Antibody substitutions against a Tox-REase-7 domain

An arginine projects from a helix of our target, a Tox-REase-7 domain-containing protein from Skermanella stibiiresistens. Around it lie prolines, alanines, leucines and two glutamates, forming the site that an antibody Fv is modelled to cover.

Target sequence: MTVSLNKRFGDAFEAAALSAIRSVVKKTRSYSHALRRITYPDARTDTFLAEVKSGAEVTLTPQIAAQLSIAKEEGLLYYLVVNMQTQVAPEVLARISSHAPSGAEGVAKGMVVRFETSSGKFFRY

Starting antibody: VH: EVQLVESGGGLIQPGGSLRLSCAASGLTVGDNLMSWVRQAPGKGLEWVSVIFYNGLTYYADSVKGRFTISRDNSKNTLYLQMNSLRAEDTAVYYCARGYLTLDSWGQGTLVTVSS VL: DIQMTQSPSSLSASVGDRVTITCQASQDIYLFLNWYQQKPGKAPKLLIYDADKLQTGVPSRFSGSGSGTDFTFTISSLQPEDIATYYCQQGVSARVTFGQGTRLEIK

This is the structural model for those sequences.
Amino acid sequence: MTVSLNKRFGDAFEAAALSAIRSVVKKTRSYSHALRRITYPDARTDTFLAEVKSGAEVTLTPQIAAQLSIAKEEGLLYYLVVNMQTQVAPEVLARISSHAPSGAEGVAKGMVVRFETSSGKFFRY
Amino acid sequence: EVQLVESGGGLIQPGGSLRLSCAASGLTVGDNLMSWVRQAPGKGLEWVSVIFYNGLTYYADSVKGRFTISRDNSKNTLYLQMNSLRAEDTAVYYCARGYLTLDSWGQGTLVTVSS
Amino acid sequence: DIQMTQSPSSLSASVGDRVTITCQASQDIYLFLNWYQQKPGKAPKLLIYDADKLQTGVPSRFSGSGSGTDFTFTISSLQPEDIATYYCQQGVSARVTFGQGTRLEIK
């Protein structure tokens, strides 16, 4: 047996969340010129990037930093989807805003949302 | 034209309390991350606190438990309640838009904590 | 905490000179470094965000570069009004930290 129960539940959460978004789901190789780093967002379209996380905490990792950079370089919205118990660190939460205010430099336009697998519903973080 | 105007600074004894205000125009306080940053005389900049769009707040360790950031969206005003003041809290206090990037700043209000 | 070390701590240069200030972070901060100018008696002003992005209204003689731990701020042709202290600042950790500042004077 090569797959842990935690990995299996994480994969199921990701699939349910992406299905509920009703988007064209592609794990597309994406490149941040500013960081010289490749990343594979869980979903990417012509208008947005999305990353789905089901762990206990989301912090600013090289992958998330690269995705934020790509969203800004390419004018894409950035969505971070977490479960109902996940804590998003303030340094990640601060870099994503649905109201990306005029002059709010360093902030990507997008949203952090919670997804509840049992109901299939999204909630604001 | 974003404008941030701090007020409420002054001379206070150690152990005292003071409330700073920051009146904003050209932006909506409730739609922005808003921070306080301080600068002791002749020293560098120290981030103090932030309030998020959703009301979450975070503090520097040096002020946690003593200072409270808040806002009144109907008055478009940010506040910093400072309790149990110490001499090391003496600084110019700036109101700023943002947190990890501070893109608009007020002119500051001086707080002096001295016997 | 992420420590930010600027070099030099002060410098003197002539109008028209190219001025370079460096900033080193104690750990990887990716591209999330900002530069501020503080003129005597005034509040700080954001010049550059995310390492190399020029804030609206900032003259093009100011620029920034770098990623990771080593960052550079440059004034291509120093002007008299550029007398100020310059601060770098990391935006990676929850506890924001600034460099100690670089005081720039005109000869």
């Amino acid at each position: 047996m090569t797959v842990s129960l935690n990995k299996r539940f994480g994969d199921a959460f990701e699939a349910a969340a992406l299905s509920a978004i009703r988007s064209v789901v592609k794990k597309t190789r994406s490149y941040s010129h500013a960081l010289r780093r490749i990343t594979y967002p869980d979903a990417r379209t012509d208008t947005f990037l999305a990353e789905v996380k089901s762990g206990a905490e989301v912090t600013l990792t090289p992958q998330i930093a690269a995705q934020l950079s790509i969203a800004k370089e390419e004018g894409l919205l950035y969505y971070l989807v977490v479960n109902m118990q996940t804590q998003v660190a303030p340094e990640v939460l601060a870099r994503i805003s649905s109201h990306a205010p005029s002059g709010a430099e360093g902030v990507a336009k997008g949203m952090v949302v919670r997804f509840e697998t049992s109901s299939g519903k999204f909630f604001r973080y | 034209e974003v404008q941030l105007v701090e007020s409420g600074g002054g001379l206070i004894q150690p152990g005292g309390s003071l409330r700073l205000s920051c009146a904003a125009s050209g932006l909506t306080v409730g739609d922005n991350l808003m921070s306080w940053v301080r600068q002791a005389p002749g020293k560098g900049l120290e981030w103090v606190s932030v309030i998020f769009y959703n009301g979450l707040t975070y503090y520097a360790d040096s002020v946690k438990g003593r200072f409270t950031i808040s806002r009144d969206n109907s008055k478009n005003t940010l506040y910093l309640q400072m309790n149990s003041l110490r001499a090391e809290d003496t600084a110019v206090y700036y109101c700023a838009r943002g947190y990890l990037t501070l893109d608009s700043w007020g002119q500051g209000t001086l707080v002096t904590v001295s016997s | 905490d992420i420590q930010m070390t600027q070099s030099p701590s002060s410098l003197s240069a002539s109008v028209g000179d190219r001025v370079t200030i460096t900033c080193q972070a104690s750990q990887d901060i990716y591209l999330f470094l900002n530069w501020y100018q503080q003129k005597p008696g005034k509040a700080p002003k954001l010049l550059i965000y995310d390492a190399d992005k020029l804030q609206t209204g900032v003259p093009s003689r100011f620029s920034g570069s770098g990623s990771g731990t080593d960052f550079t701020f440059t004034i291509s042709s120093l002007q008299p009004e550029d007398i100020a202290t310059y601060y770098c600042q990391q935006g990676v950790s929850a506890r924001v930290t600034f460099g100690q500042g670089t005081r720039l004077e005109i000869k």

Every structure and binding change here is a prediction model's assessment, not a measurement. Antibody residues are marked VH or VL, while unmarked ones, such as that arginine, R95, belong to the target. Numbering is sequential along each chain. Each design modifies the current lead, initially the starting antibody.

1. What does VL Y30L/Y49F do? Result: The modelled interface is about as good, so the lead stays. In CDR-L1, the smaller VL L30 keeps P62 but loses L35 and A65. Framework residue VL F49 still rests against E105, without the hydroxyl that hydrogen-bonded to it. These lost contacts appear dispensable.

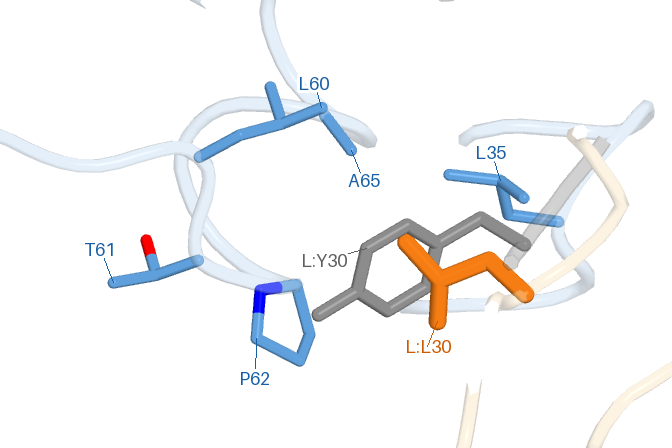
VL Y30L is shown with the old side chain gray, the new one orange, and target residues including L35, P62 and A65 blue. Throughout, dashed lines are the polar contacts of just the one model drawn; the text counts only contacts that most of the models share.

2. How does VH L100E/D103L fare? Result: It is expected to be a weaker binder and is dropped. In CDR-H3, VH L100 lies against E91, A94 and R95, whereas glutamate retains only R95. VH 103 is marginal either way. Trading nonpolar contact for a charge near E91 probably explains the loss.

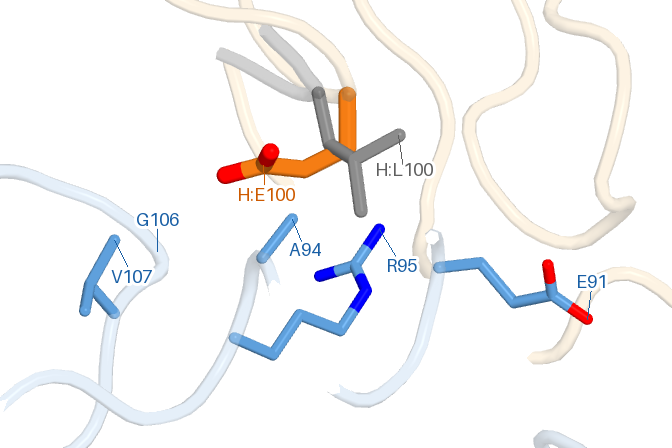
VH L100E is shown with E91, A94 and R95.

3. What about VH N54H with VL T56I? Result: Predicted binding is little changed, and neither is kept. VH H54 loses the asparagine's faint contacts with L93 and Y125, while VL 56 has no lasting partner either way. Elsewhere, VL Y30 gains a hydrogen bond to the L60 backbone, without evident benefit.

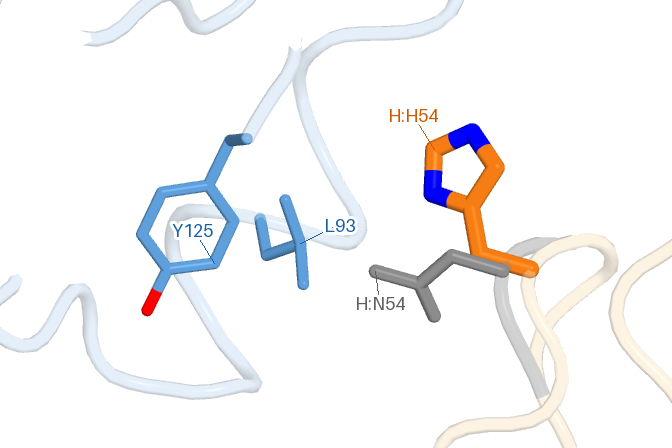
VH N54H appears beside L93 and Y125.

4. What follows from VH T101S with VL L31I? Result: The modelled interface improves, making this the current lead. VH S101 gives up a glancing contact with E105, and VL I31 meets A34 and L35 just as leucine did. The contacts do not explain the gain.

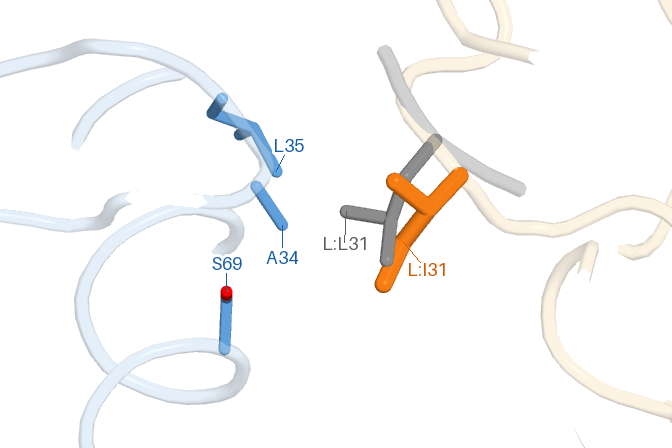
VL L31I is shown with A34, L35 and S69.

5. How does VL Y30L/F32Y/G91S/A94G compare? Result: It is expected to be a stronger binder, and all four substitutions carry forward. In CDR-L3, VL S91 keeps the backbone hydrogen bond to R95 and adds one through its hydroxyl. VL G94 forms a backbone hydrogen bond to E91, which alanine only grazed. VL Y32 preserves the ring's contacts with L60, A65 and R95, while VL L30 retains only P62 and VL I31 loses A34. The new bonds plausibly outweigh the lost packing, though no substitution is isolated.

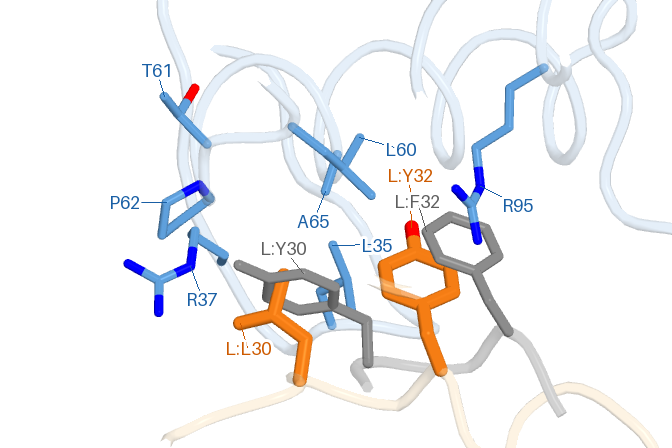
VL Y30L/F32Y is shown with L35, L60, P62, A65 and R95.

6. What happens with VH L100G and VL Y32R? Result: The modelled interface deteriorates sharply, and the lead stands. No reliable binding arrangement emerges. Both original side chains lay against R95. Glycine removes one, and arginine replaces the other with a like charge, so either could be responsible.

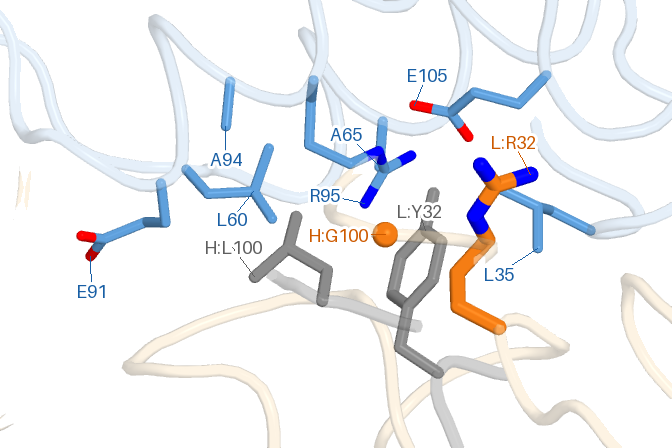
VL Y32R and VH L100G appear with L60, A65, E91, A94 and R95.

7. Where does VL Y49S/G94D take us? Result: The pair is computed to be strongly unfavorable and is discarded. VL S49 loses the tyrosine's contact, which in this lead is with A104. VL D94 touches P90 but loses the backbone bond to E91 and brings a negative charge close to that glutamate. Repulsion is a likely contributor.

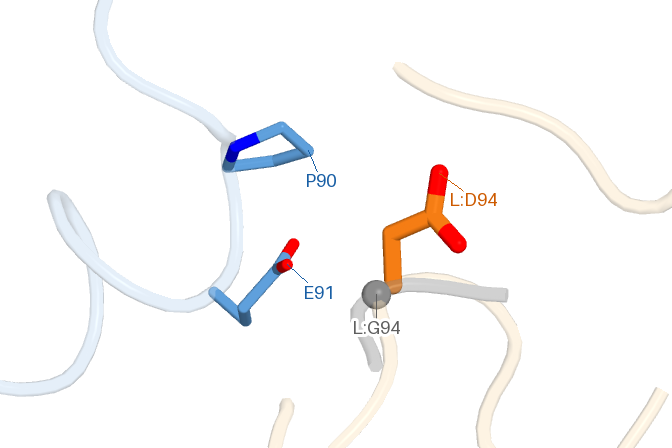
VL G94D is shown beside P90 and E91.

8. What does VL V92L change? Result: It is computed to be roughly neutral, so valine stays. The longer leucine settles against L60, which valine only brushes in this lead, and VH Y53 gains a hydrogen bond to the I96 backbone. Extra contacts need not strengthen predicted binding.

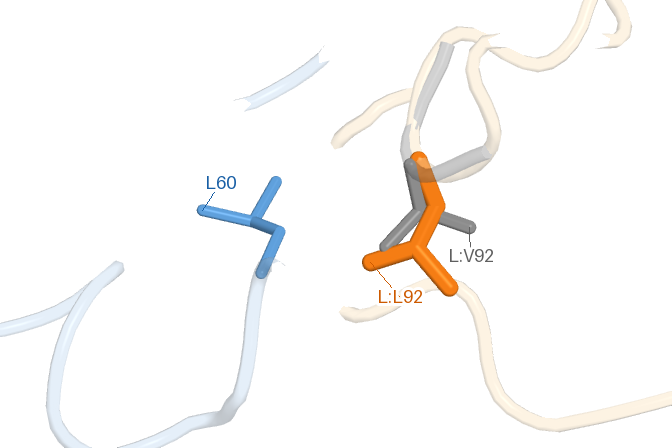
VL V92L appears next to L60.

9. How about VH Y99V with VL Y32K/Y49R/V92K? Result: This is expected to be a much weaker binder and is set aside. The antibody cannot be placed with confidence. It loses the rings that covered P90, A94, L60, A65, R95 and A104, and gains three positive charges that probably suit this largely nonpolar surface poorly.

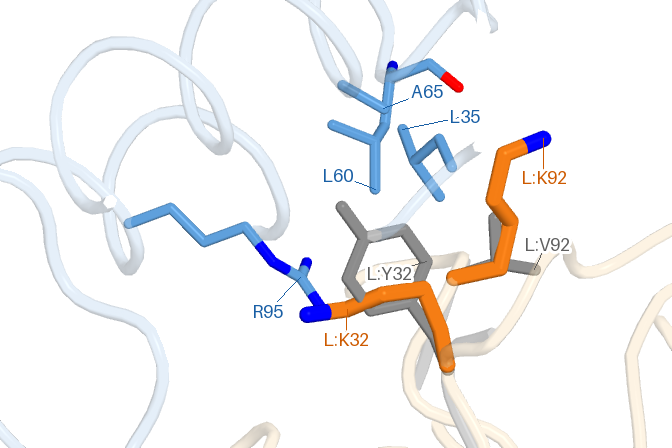
VL Y32K/V92K is overlaid on the earlier design's pose, with L35, L60, A65 and R95.

10. What is the effect of VL Y32H/S93T? Result: The modelled interface deteriorates, so neither is kept. VL H32 holds L60 and R95, even hydrogen-bonding to the arginine, but loses A65. VL 93 skims E91 before and after. The smaller, more polar ring may fill this patch less well.

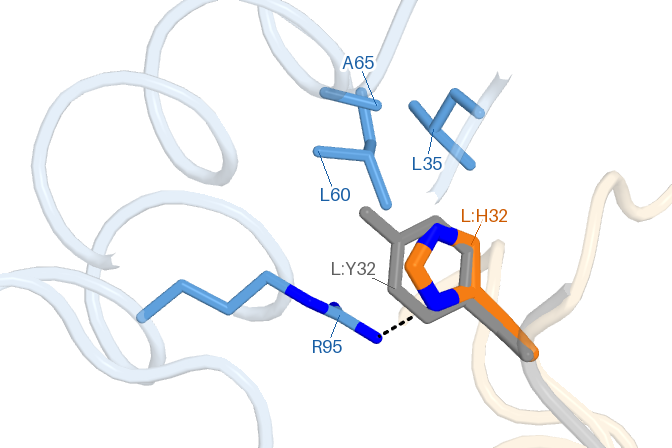
VL Y32H is shown with L35, L60, A65 and R95.

11. What does VH Y99E do alone? Result: It is computed to be unfavorable, and tyrosine stays. The ring lies against P90 and A94, which glutamate hardly reaches. Aromatic faces pair well with proline rings, and a flexible, charged side chain is probably a poor replacement.

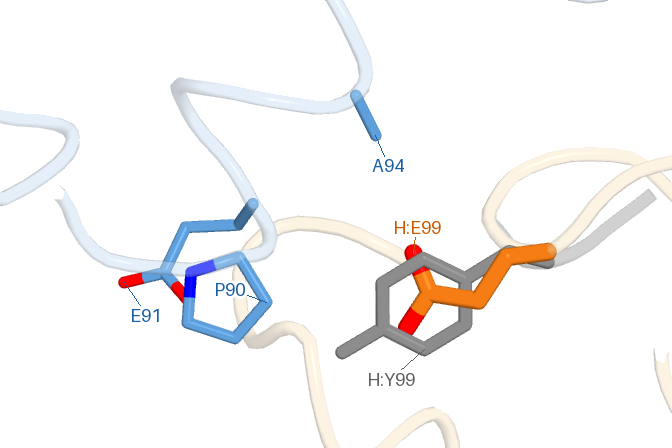
VH Y99E appears with P90, E91 and A94.

12. How does VH D31N compare? Result: Expected binding is about the same, and the lead is unchanged. Neither side chain makes sustained contact from this CDR-H1 position, which probably explains why removing the charge matters little.

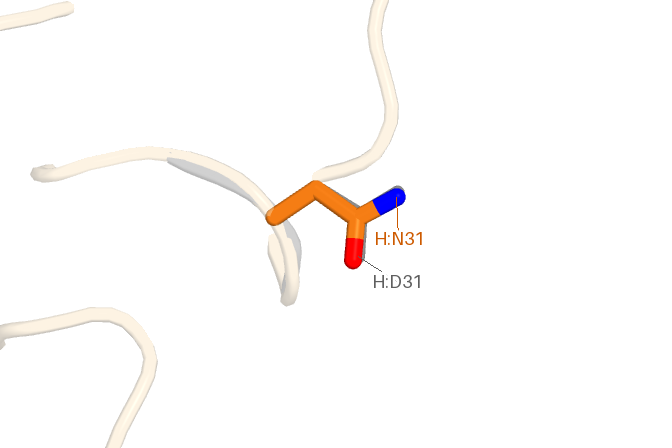
VH D31N is shown with no target residue near enough to draw.

13. What happens on reverting with VL Y32F? Result: The modelled interface holds steady, and the lead keeps tyrosine. Phenylalanine covers the same L60, A65 and R95. The hydroxyl therefore seems optional, suggesting that the gain in design 5 comes from its other substitutions.

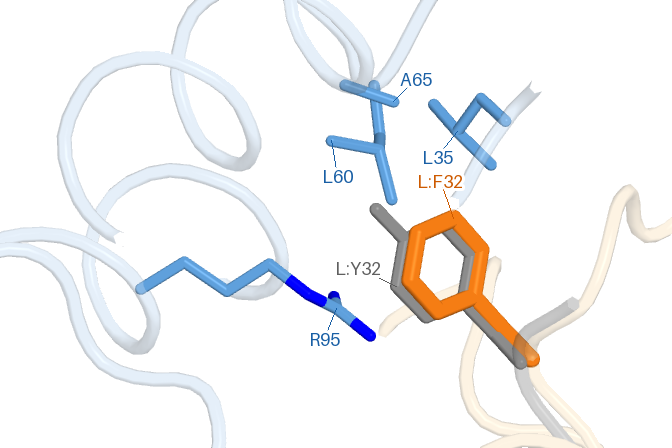
VL Y32F appears with L35, L60, A65 and R95.

14. How does VH L33F/L56V/Y58N/Y99R fare? Result: The set is computed to be highly unfavorable and is dropped. No trustworthy complex is predicted. In the lead, VH L33, Y58 and Y99 together cover P90 and A94, while VH L56 is peripheral. Losing both rings around P90 is a plausible cause, but the four effects cannot be separated.

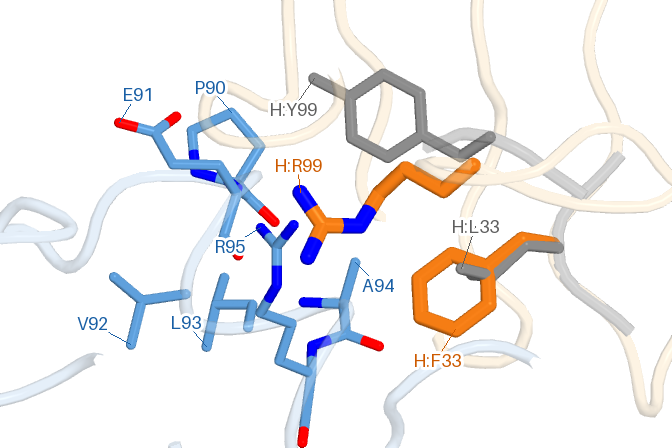
VH L33F/Y99R is overlaid on the earlier design's pose, with target residues P90 through R95.

15. What about VL Y49V? Result: Predicted binding stays about level, so tyrosine remains. Valine contacts E105, where the lead's tyrosine meets A104. This framework position apparently does not require a ring.

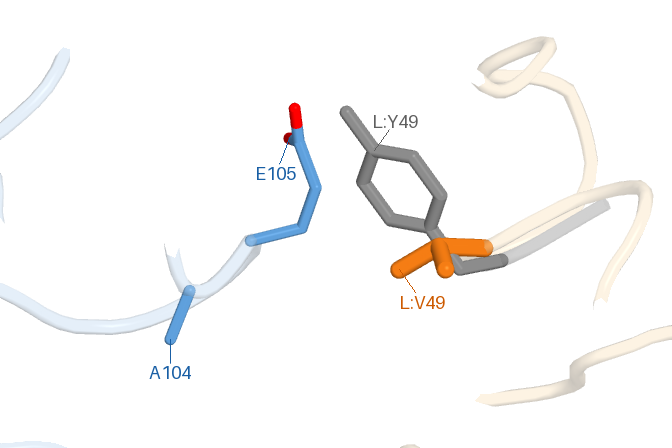
VL Y49V is shown beside A104 and E105.

16. What does VH Y53P do? Result: The modelled interface improves, giving a new lead. In CDR-H2, tyrosine only skims I96 through H99, and proline just grazes H99. Meanwhile, VH L33 gains contact with A100. Proline restricts the backbone, so the benefit may come indirectly from loop shape.

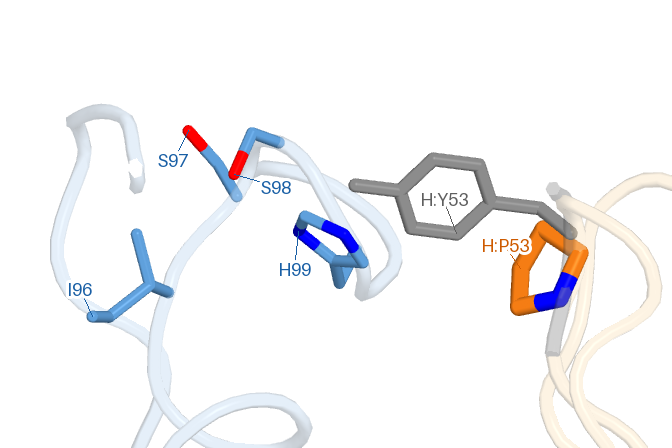
VH Y53P appears with I96, S97, S98 and H99.

17. What comes of VH D31E with VL I31V/Y32L/S91A? Result: It is expected to be a weaker binder and is not adopted. VL L32 keeps R95 but loses L60 and A65, and VL A91 retains only the backbone bond to R95. VL V31 loosens against L35, while VH E31 loses a faint contact with P101. Several losses may add up.

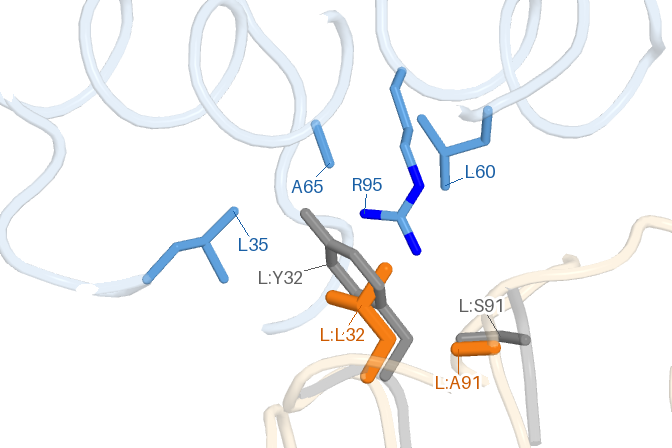
VL Y32L/S91A is shown with L35, L60, A65 and R95.

The best overall is design 16, which carries VH Y53P/T101S and VL Y30L/L31I/F32Y/G91S/A94G. Its interface is confidently modelled, and it is expected to be a far stronger binder than the starting antibody.

Final antibody: VH: EVQLVESGGGLIQPGGSLRLSCAASGLTVGDNLMSWVRQAPGKGLEWVSVIFPNGLTYYADSVKGRFTISRDNSKNTLYLQMNSLRAEDTAVYYCARGYLSLDSWGQGTLVTVSS VL: DIQMTQSPSSLSASVGDRVTITCQASQDILIYLNWYQQKPGKAPKLLIYDADKLQTGVPSRFSGSGSGTDFTFTISSLQPEDIATYYCQQSVSGRVTFGQGTRLEIK

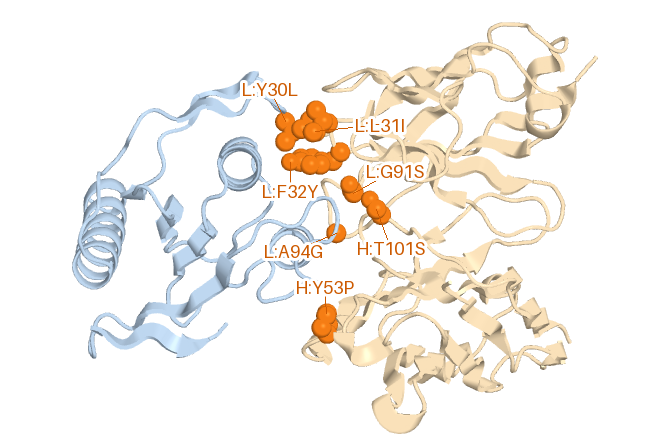
The final complex is shown with the target pale blue, the antibody pale orange, and side chains that differ from the start as orange spheres.

What does this target want from a binder? The predictions favor nonpolar cover with a few well-placed hydrogen bonds. Around P90 and A94, that means the aromatic rings of VH F52, Y58 and Y99. Around R95, it means leucine at VH 100 and tyrosine or phenylalanine at VL 32, whose ring also reaches L60 and A65. Small residues supply hydrogen bonds, VL S91 to R95 and the VL G94 backbone to E91, although their benefit is seen only in combination. Proline at VH 53 is favored on its own, while VL 49 tolerates other nonpolar side chains.

The predictions argue against glutamate at VH 99. With less certainty, since these substitutions come in groups, they also discourage shrinking or charging VH 100 and VL 32, and placing an acid at VL 94 beside E91.